Q: The target is the deazaflavin-dependent nitroreductase from Nocardia asteroides, and the binder is a nanobody. What are the two sequences, numbered sequentially along each chain?

A: Target sequence: MSANQSKNSHGGFSRWMQHRMNARMNRKIRGGNGTFMGMDVLILNTVGRRSGAPRQTPISWFPGDDGTYLLVASGGKNGHPDWHLNLMGHPEQATIELPGEAPRPVTPRVLTGAERATAWESITSAQPRYGKYQAKSEHEYAVVSLSAR
Starting nanobody, the first parent: QVQLQESGGGLVQAGGSLRLSCAASGRTSSIFIMGWFRKAPGKEREFVAAILLSFDDIYYADSVKGRFAFSRDNAKNTVYLQMNSLKPEDTAVYYCVAITFLPSFTIREEDFDYWGQGTQVTVSS

Here is the predicted structure of the unmutated complex.
Amino acid sequence: MSANQSKNSHGGFSRWMQHRMNARMNRKIRGGNGTFMGMDVLILNTVGRRSGAPRQTPISWFPGDDGTYLLVASGGKNGHPDWHLNLMGHPEQATIELPGEAPRPVTPRVLTGAERATAWESITSAQPRYGKYQAKSEHEYAVVSLSAR
Amino acid sequence: QVQLQESGGGLVQAGGSLRLSCAASGRTSSIFIMGWFRKAPGKEREFVAAILLSFDDIYYADSVKGRFAFSRDNAKNTVYLQMNSLKPEDTAVYYCVAITFLPSFTIREEDFDYWGQGTQVTVSS
Repeated sequence: MSANQSKNSHGGFSRWMQHRMNARMNRKIRGGNGTFMGMDVLILNTVGRRSGAPRQTPISWFPGDDGTYLLVASGGKNGHPDWHLNLMGHPEQATIELPGEAPRPVTPRVLTGAERATAWESITSAQPRYGKYQAKSEHEYAVVSLSAR
Repeated sequence: QVQLQESGGGLVQAGGSLRLSCAASGRTSSIFIMGWFRKAPGKEREFVAAILLSFDDIYYADSVKGRFAFSRDNAKNTVYLQMNSLKPEDTAVYYCVAITFLPSFTIREEDFDYWGQGTQVTVSS
């Protein structure tokens, strides 16, 4: 278990930068700008796993089967970004905002086995940089499918 | 791939100033964040300053705010760190750093995927 030491060494810096970044990106997405540096982006709305407080996280997404949205849980401590934990802790309260659109409820599902493998190949074919990022991580990134409700 | 080249380190008396430079080359259009970290003997690496290039937002660690000034030259793909009112505790190796891929917009120290070689700054009392 490394959670306590990791939190202390990254908490202030990551939180500081992340708050500023998220606010800027969320304003762009709500204004109708859904592309950033060649990636499609949406806002994922969750509630904090422990606090219940609202969280609004800009996230890159990829098209999945049957009109679903695929998210990659990368960039978090030990491969577990807060948005992923919050999403799975209170999945019934999850919504997404596509560029310029009102929030839509979604149902998340973590992909496993062959389904995950197929999705990962599609994602890395579209954005090879995910493969590079995964190679630097000690944890396999979760792939989460969001289905509109 | 991105290469980062620091310059401008050296020895200076307390109260003095130095200006660090970092030139980026290679696939520089993919750089999302540039910044500086430092490592002092017996201490953990610590964040100093960074810029979010798409927004021109500049962030400073509390320990340097008001004394250090971060800037950039867009035409040269170069960032600068003007270090004023230097103290012996600013003695460290200073690393230029960059993030070129941030798919979930969650930022941690390990998300800086490019690091320069480092430049030594020594502040004597």
Nothing here was measured in a lab: the structures are modelled, and each effect is called from a structure prediction model's own score for the interface.

Q: Trial 1 combines Phe55Ile in CDR2 with Phe105Tyr and Glu109Asp in CDR3. Does binding rise?

A: No, it is predicted to fall, and by a large margin, so the parent stays. In the parent, binder Phe105 sits among target Met21, Met25, Phe36, Pro58 and Ile59, while Phe55 packs against Met21, Arg24 and Met25. Glu109 only grazes His10. The model gives no reliable pose for the triple mutant, so its new contacts are unknown. One possible reason is that Tyr105 brings a polar hydroxyl into a greasy pocket, but the three mutations can't be separated.

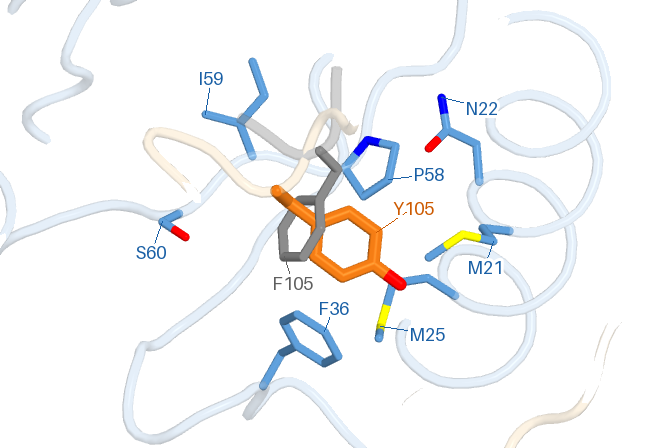
Phe105Tyr on the binder, with the old side chain gray, the new one orange and target residues including Met25, Phe36 and Ile59 blue. The close-ups each come from a single predicted structure, whose polar contacts are dashed; the discussion ignores those that don't recur across predictions.

Q: Trial 2 pairs Asp57Glu in CDR2 with Phe105Ile in CDR3. Is binding lower or higher?

A: Lower, by prediction, and plainly so; the parent stays. Binder Asp57 forms salt bridges with target Arg20 and Arg24, and Glu57 would keep the negative charge on a longer side chain. Ile105 stays greasy but is smaller than Phe and has no aromatic ring, which may fill the pocket around Met25 and Phe36 less well. With no trustworthy pose and two mutations together, that remains a guess.

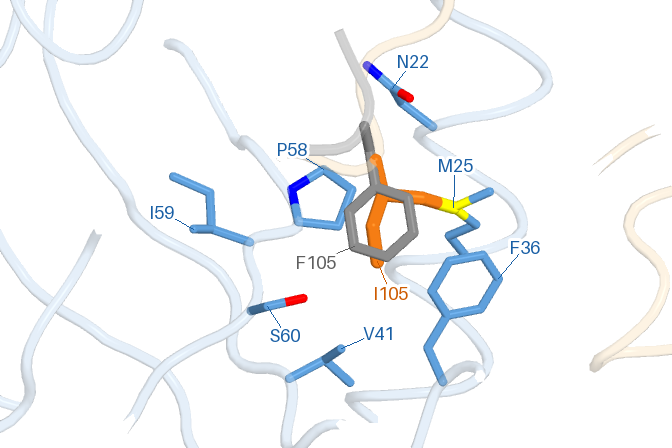
Phe105Ile on the binder, near target Met25, Phe36, Val41 and Ile59.

Q: Trial 3 is a single mutation in CDR1, Phe32Lys. What is its effect on binding?

A: Negative, according to the model, and clearly so; the parent stays. Binder Phe32 packs against target Met21, Phe36 and Met37, a greasy patch with no acidic partner among those contacts. Lysine puts a positive charge there, which probably costs more than it returns. The mutant's own pose is too uncertain to read, but since nothing else changes, the loss belongs to this mutation.

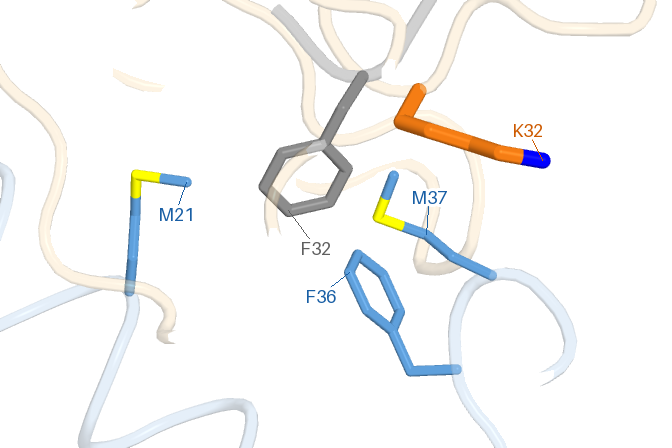
Phe32Lys on the binder, near target Met21, Phe36 and Met37.

Q: Trial 4 makes two CDR3 mutations, Phe101Val and Ser104Asp. Do they improve, impair or maintain binding?

A: They likely improve it, and both are carried into the new parent. Ser104 had one hydrogen bond, to the backbone of target Ser74. The side chain of Asp104 is modelled bonding to the backbone of both Ser74 and Gly75 and to Trp83. Val101 gives up Phe101's contacts with Met39, Arg129, Tyr130 and Tyr133 and packs on Met37 instead. The pose also shifts, costing Asp57 its salt bridge with Arg20. The added hydrogen bonds of Asp104 may drive the gain, though the pair was not split.

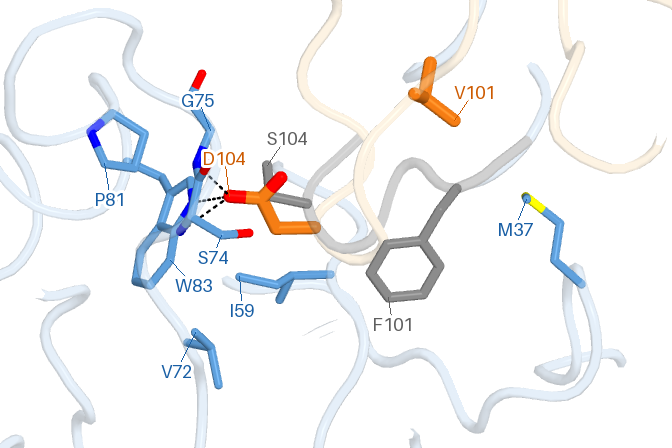
Phe101Val and Ser104Asp on the binder, near target Met37, Ser74, Gly75 and Trp83.

Q: Trial 5 combines Ile33Phe in CDR1, Tyr59Ile in CDR2 and Asp104Trp in CDR3. Does binding rise?

A: No, a large fall is predicted, and the parent stays. Trp104 still packs on target Ser74 and Gly75 but loses every hydrogen bond that Asp104 made, a likely part of the damage. Phe33 stays on Met17, as Ile33 did. Ile59 trades Tyr59's contact with Trp16 for one with Arg24. The pose moves as well, so no single mutation can be blamed.

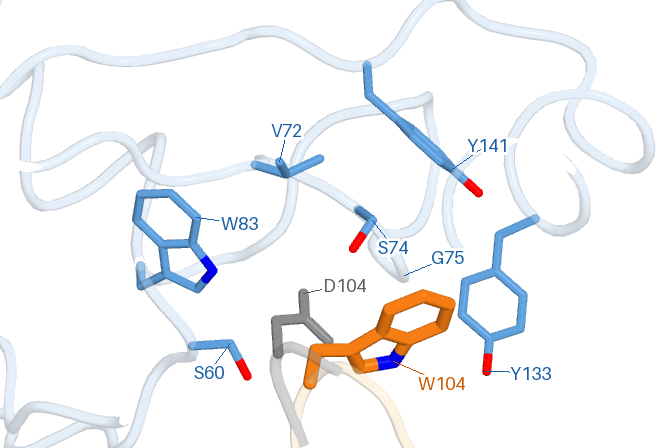
Asp104Trp on the binder, near target Ser74, Gly75, Trp83 and Tyr133.

Q: Trial 6 is Leu52Trp alone, in CDR2. Is binding lower or higher?

A: Neither; it is predicted to be essentially the same, so the mutation is not carried forward. Leu52 packs on target Met21. The larger Trp52 keeps that contact and adds Arg24, Met25 and Phe36. Those extra contacts bring no predicted gain, and the model doesn't show why.

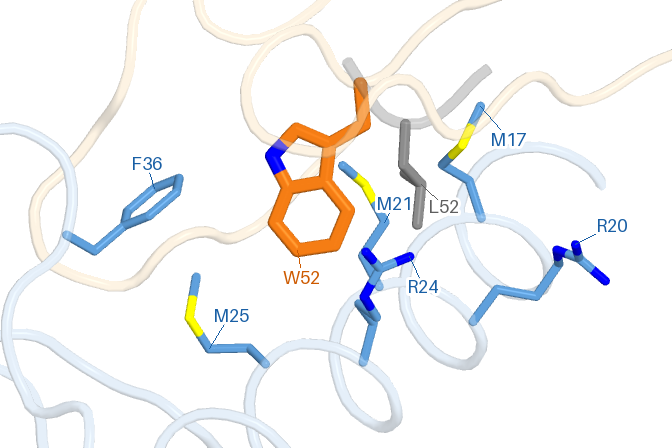
Leu52Trp on the binder, near target Met21, Arg24, Met25 and Phe36.

Q: Trial 7 combines Leu52Lys and Phe55Tyr in CDR2 with Arg108Tyr in CDR3. What is the effect?

A: Negative, with a large predicted drop; the parent stays. Lys52 still reaches Met21, but it sets a positive charge near target Arg20 and Arg24, where repulsion is a plausible cost. Tyr55 keeps Lys28 and Phe36 but loses Arg24 and Met25. Tyr108 packs on Gly75 and Gly76, where Arg108 made only slight contact. The pose shifts, and binder Phe32 and Ile33 lose their packing on Met21 and Met17. The blame can't be divided.

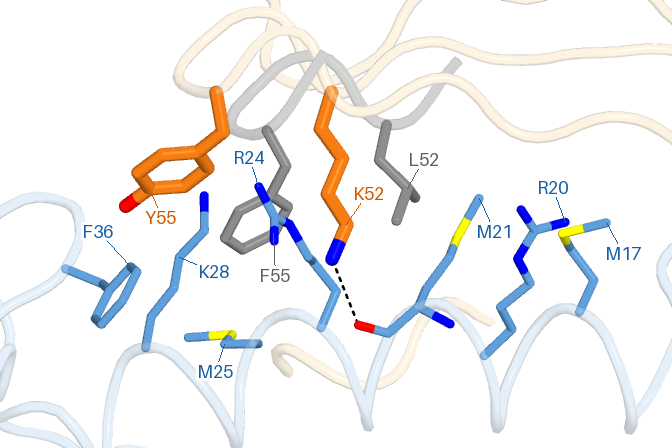
Leu52Lys and Phe55Tyr on the binder, near target Met21, Arg24, Met25 and Phe36.

Q: Trial 8 pairs Leu52Ala in CDR2 with Asp104Glu in CDR3. Do they improve, impair or maintain binding?

A: They likely impair it, and badly; the parent stays. Ala52 is too small to hold Leu52's contact with target Met21. Glu104 keeps the negative charge and still bonds to the backbone of Ser74 and Gly75, but it loses the hydrogen bond to Trp83 and the packing on Ile59. The extra length of Glu may suit this spot poorly, though these modest changes don't fully account for so large a drop.

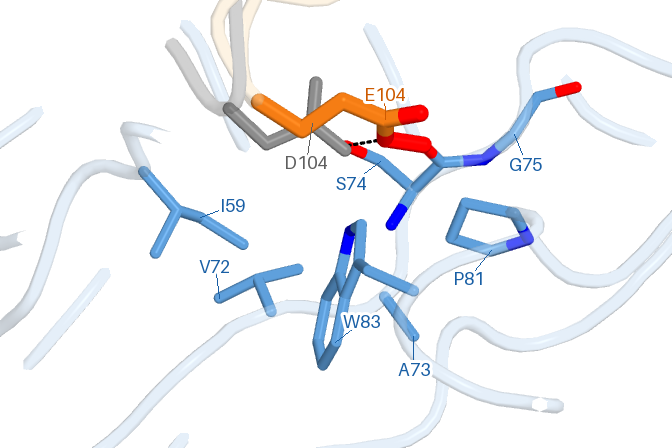
Asp104Glu on the binder, near target Ile59, Ser74, Gly75 and Trp83.

Q: Trial 9 is Glu110Asp alone, in CDR3. Does binding rise?

A: Yes, it is predicted to rise, and Asp110 joins the parent. The contacts explain little. Glu110 had no steady contact with the target, and Asp110, with the same charge on a shorter side chain, only skims His10 and Lys77. Nearby, the backbone of binder Arg108 gains a hydrogen bond to Ser14, and Glu109 now packs on Arg15. The benefit may be indirect, but its cause is open.

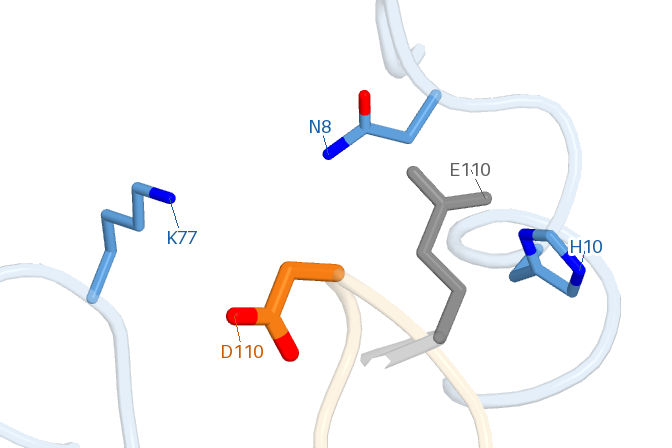
Glu110Asp on the binder, near target Asn8, His10 and Lys77.

Q: Trial 10 is Ile33Ser alone, in CDR1. Is binding lower or higher?

A: Lower, by prediction, and plainly; the parent stays. Ser33 still touches target Met17, but it is smaller and polar, so it probably makes a poorer partner for that greasy side chain than Ile33. Binder Tyr59 also loses its packing on Met17 and Arg20. Asp57 regains a salt bridge with Arg20, yet the overall prediction is still a loss.

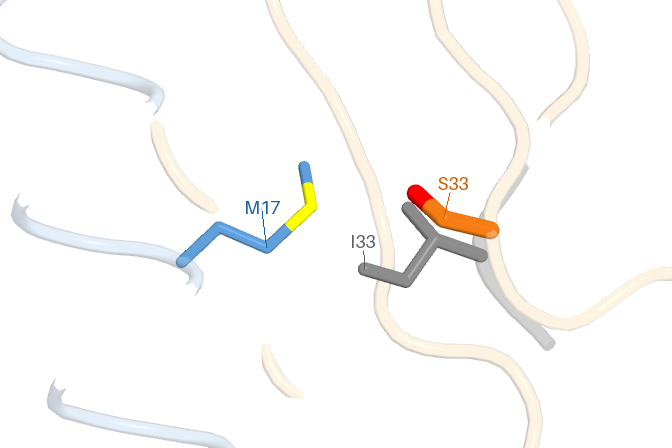
Ile33Ser on the binder, near target Met17.

Q: Trial 11 combines Arg27Glu in CDR1 with Pro103Gly and Phe105Gly in CDR3. What is the effect?

A: Negative, and strongly so in the model; the parent stays. Glu27 replaces a like-charge clash with a salt bridge to target Lys132, which looks favorable by itself. But Gly105 has no side chain to fill the pocket of Met25, Phe36, Met39, Val41 and Ile59, and Gly103 gives up packing on Ser74, Tyr130 and Tyr133. Losing that greasy bulk probably outweighs the new salt bridge, though the trial can't show how much each mutation contributes.

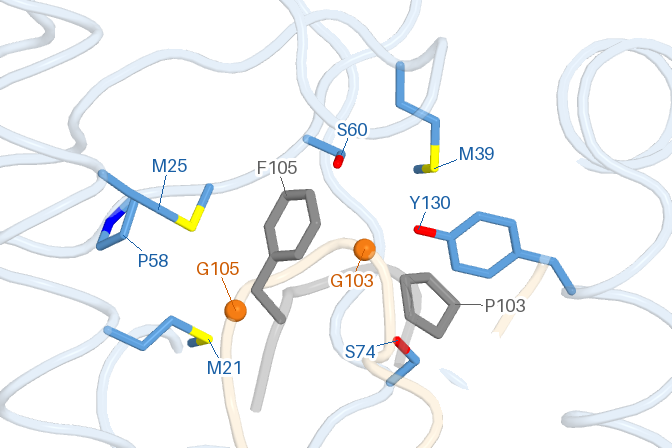
Pro103Gly and Phe105Gly on the binder, near target Met25, Met39, Ser74 and Tyr130.

Q: Trial 12 combines Phe32Met in CDR1 with Thr106Ser and Ile107Val in CDR3. Do they improve, impair or maintain binding?

A: They likely improve it, and all three enter the parent. Met32 keeps its packing on target Met21 but loses Met37. Val107 holds Ser14, Met17 and Gln18 and adds Phe13, and its backbone hydrogen bond to Gln18 remains. Ser106 touches its surroundings only lightly. Every swap is conservative, and greasy positions 32 and 107 stay greasy, which fits a gain without showing which mutation supplies it.

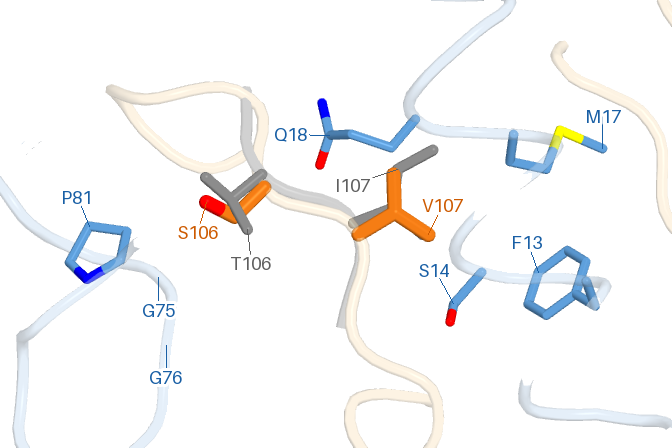
Thr106Ser and Ile107Val on the binder, near target Phe13, Met17, Gln18 and Gly75.

Q: Trial 13 makes three neighboring CDR3 mutations, Thr100Ser, Val101Phe and Leu102Phe. Does binding rise?

A: No, it is expected to fall a long way, and the parent stays. Phe101 gains packing on target Phe36 and Arg129, so contact at that position grows. Elsewhere, Ser100 loses Thr100's hydrogen bond to Tyr133, Phe102 loses Ser74, and Asp104 loses part of its bonding to Ser74. The bulkier side chains may disturb Asp104 next door, but the three mutations are not separated.

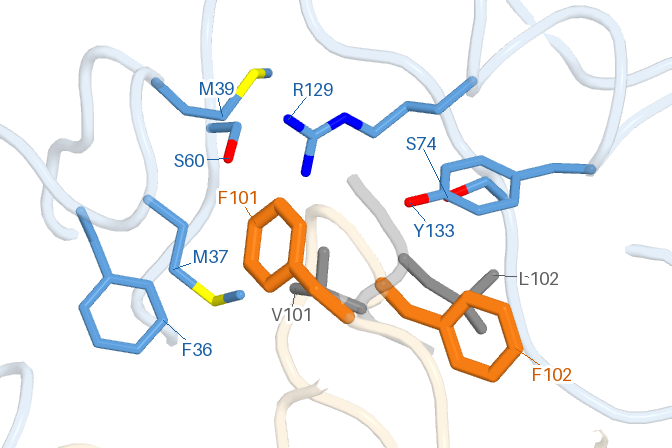
Val101Phe and Leu102Phe on the binder, near target Met37, Met39, Ser74 and Tyr133.

Q: Trial 14 pairs Phe55Gly with Asp57Phe, both in CDR2. Is binding lower or higher?

A: Much lower, by prediction; the parent stays. Phe55 packs on target Arg24, Met25 and Phe36, and Asp57 forms salt bridges with Arg20 and Arg24. Gly55 removes the ring and Phe57 removes the negative charge facing two arginines, so both losses plausibly hurt. No dependable pose exists to show what replaces them.

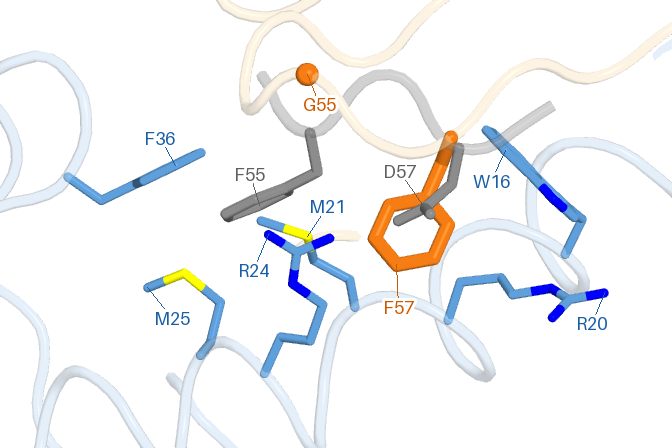
Phe55Gly and Asp57Phe on the binder, near target Arg20, Arg24, Met25 and Phe36.

Q: Trial 15 combines Leu52Phe and Ile58Val in CDR2 with Asp104Glu in CDR3. What is the effect?

A: Negative, by a large predicted margin; the parent stays. Asp104 is richly bonded here, its side chain reaching Ser74, Gly75 and Trp83 of the target. Glu104 is longer and may not fit that network, as in trial 8, but it again has company. Leu52 packs on Met17 and Met21, while Ile58 only brushes Trp16. The mutant's pose is too unsure to settle it.

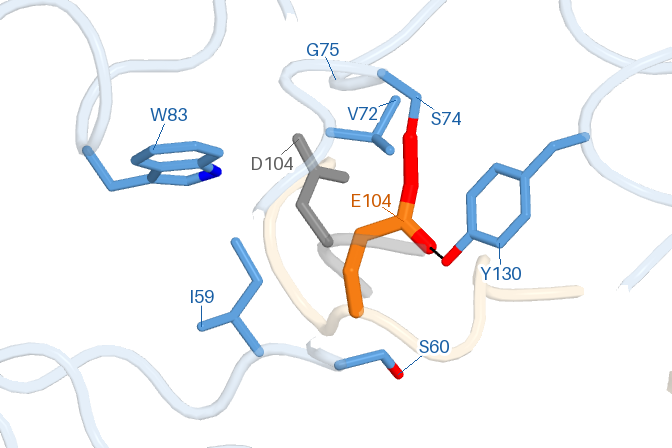
Asp104Glu on the binder, near target Ile59, Ser74, Gly75 and Trp83.

Q: Trial 16 pairs Ile51Thr in CDR2 with Phe105Tyr in CDR3. Do they improve, impair or maintain binding?

A: They likely impair it, severely; the parent stays. Phe105 is surrounded by target Met21, Met25, Phe36, Met39, Val41, Pro58 and Ile59, and a tyrosine hydroxyl probably sits badly in such greasy company. Ile51 barely meets Met17, but Thr51 is also more polar, so its share is unknown. The model offers no firm pose for the pair.

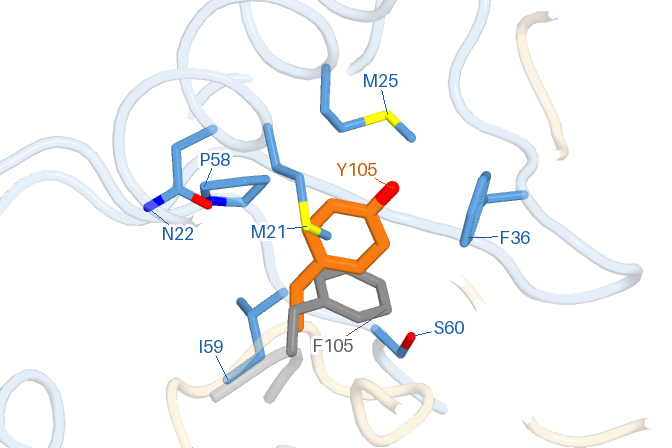
Phe105Tyr on the binder, near target Met21, Met25, Phe36 and Ile59.

Q: Which design is the overall best?

A: It is the parent left by trial 12, predicted to bind far better than the start. It carries Phe32Met, Phe101Val, Ser104Asp, Thr106Ser, Ile107Val and Glu110Asp.
Final nanobody: QVQLQESGGGLVQAGGSLRLSCAASGRTSSIMIMGWFRKAPGKEREFVAAILLSFDDIYYADSVKGRFAFSRDNAKNTVYLQMNSLKPEDTAVYYCVAITVLPDFSVREDDFDYWGQGTQVTVSS

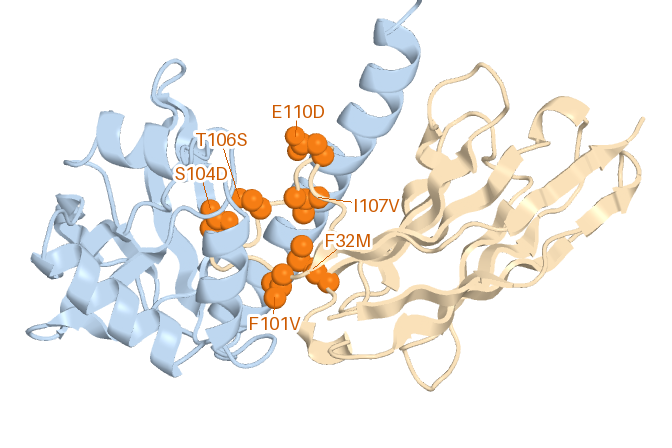
The whole final complex, with the target pale blue, the binder pale orange and the side chains that differ from the start as orange spheres.

Q: What does this target want from a binder?

A: The predictions favor a greasy CDR3 anchor, with acidic groups placed around it. Position 105 favors Phe, in the pocket of target Met21, Met25, Phe36 and Ile59; Tyr, Ile and Gly all appear in losing sets, though never alone. Position 104 favors Asp, bonded to Ser74, Gly75 and Trp83. Trp and Glu there belong only to losing combinations, so the case is suggestive.

In CDR2, Asp57 suits Arg20 and Arg24, and Phe55 suits Met25 and Phe36; their replacements lose, but always in company. Position 52 accepts Leu or Trp equally, while Lys, Ala and Phe appear only in losing sets. In CDR1, keep 32 and 33 greasy: Phe32Lys and Ile33Ser each lose alone, while Met32 belongs to a winning set. In CDR3, Val101 and Val107 also come from winning sets, and Asp110 helps alone for unclear reasons.

What to avoid, then, is charge or added polarity in the greasy pockets, lost bulk at 105, and a longer or uncharged side chain at 104. More contact is not a reliable guide either: Trp52 adds contacts without a predicted gain.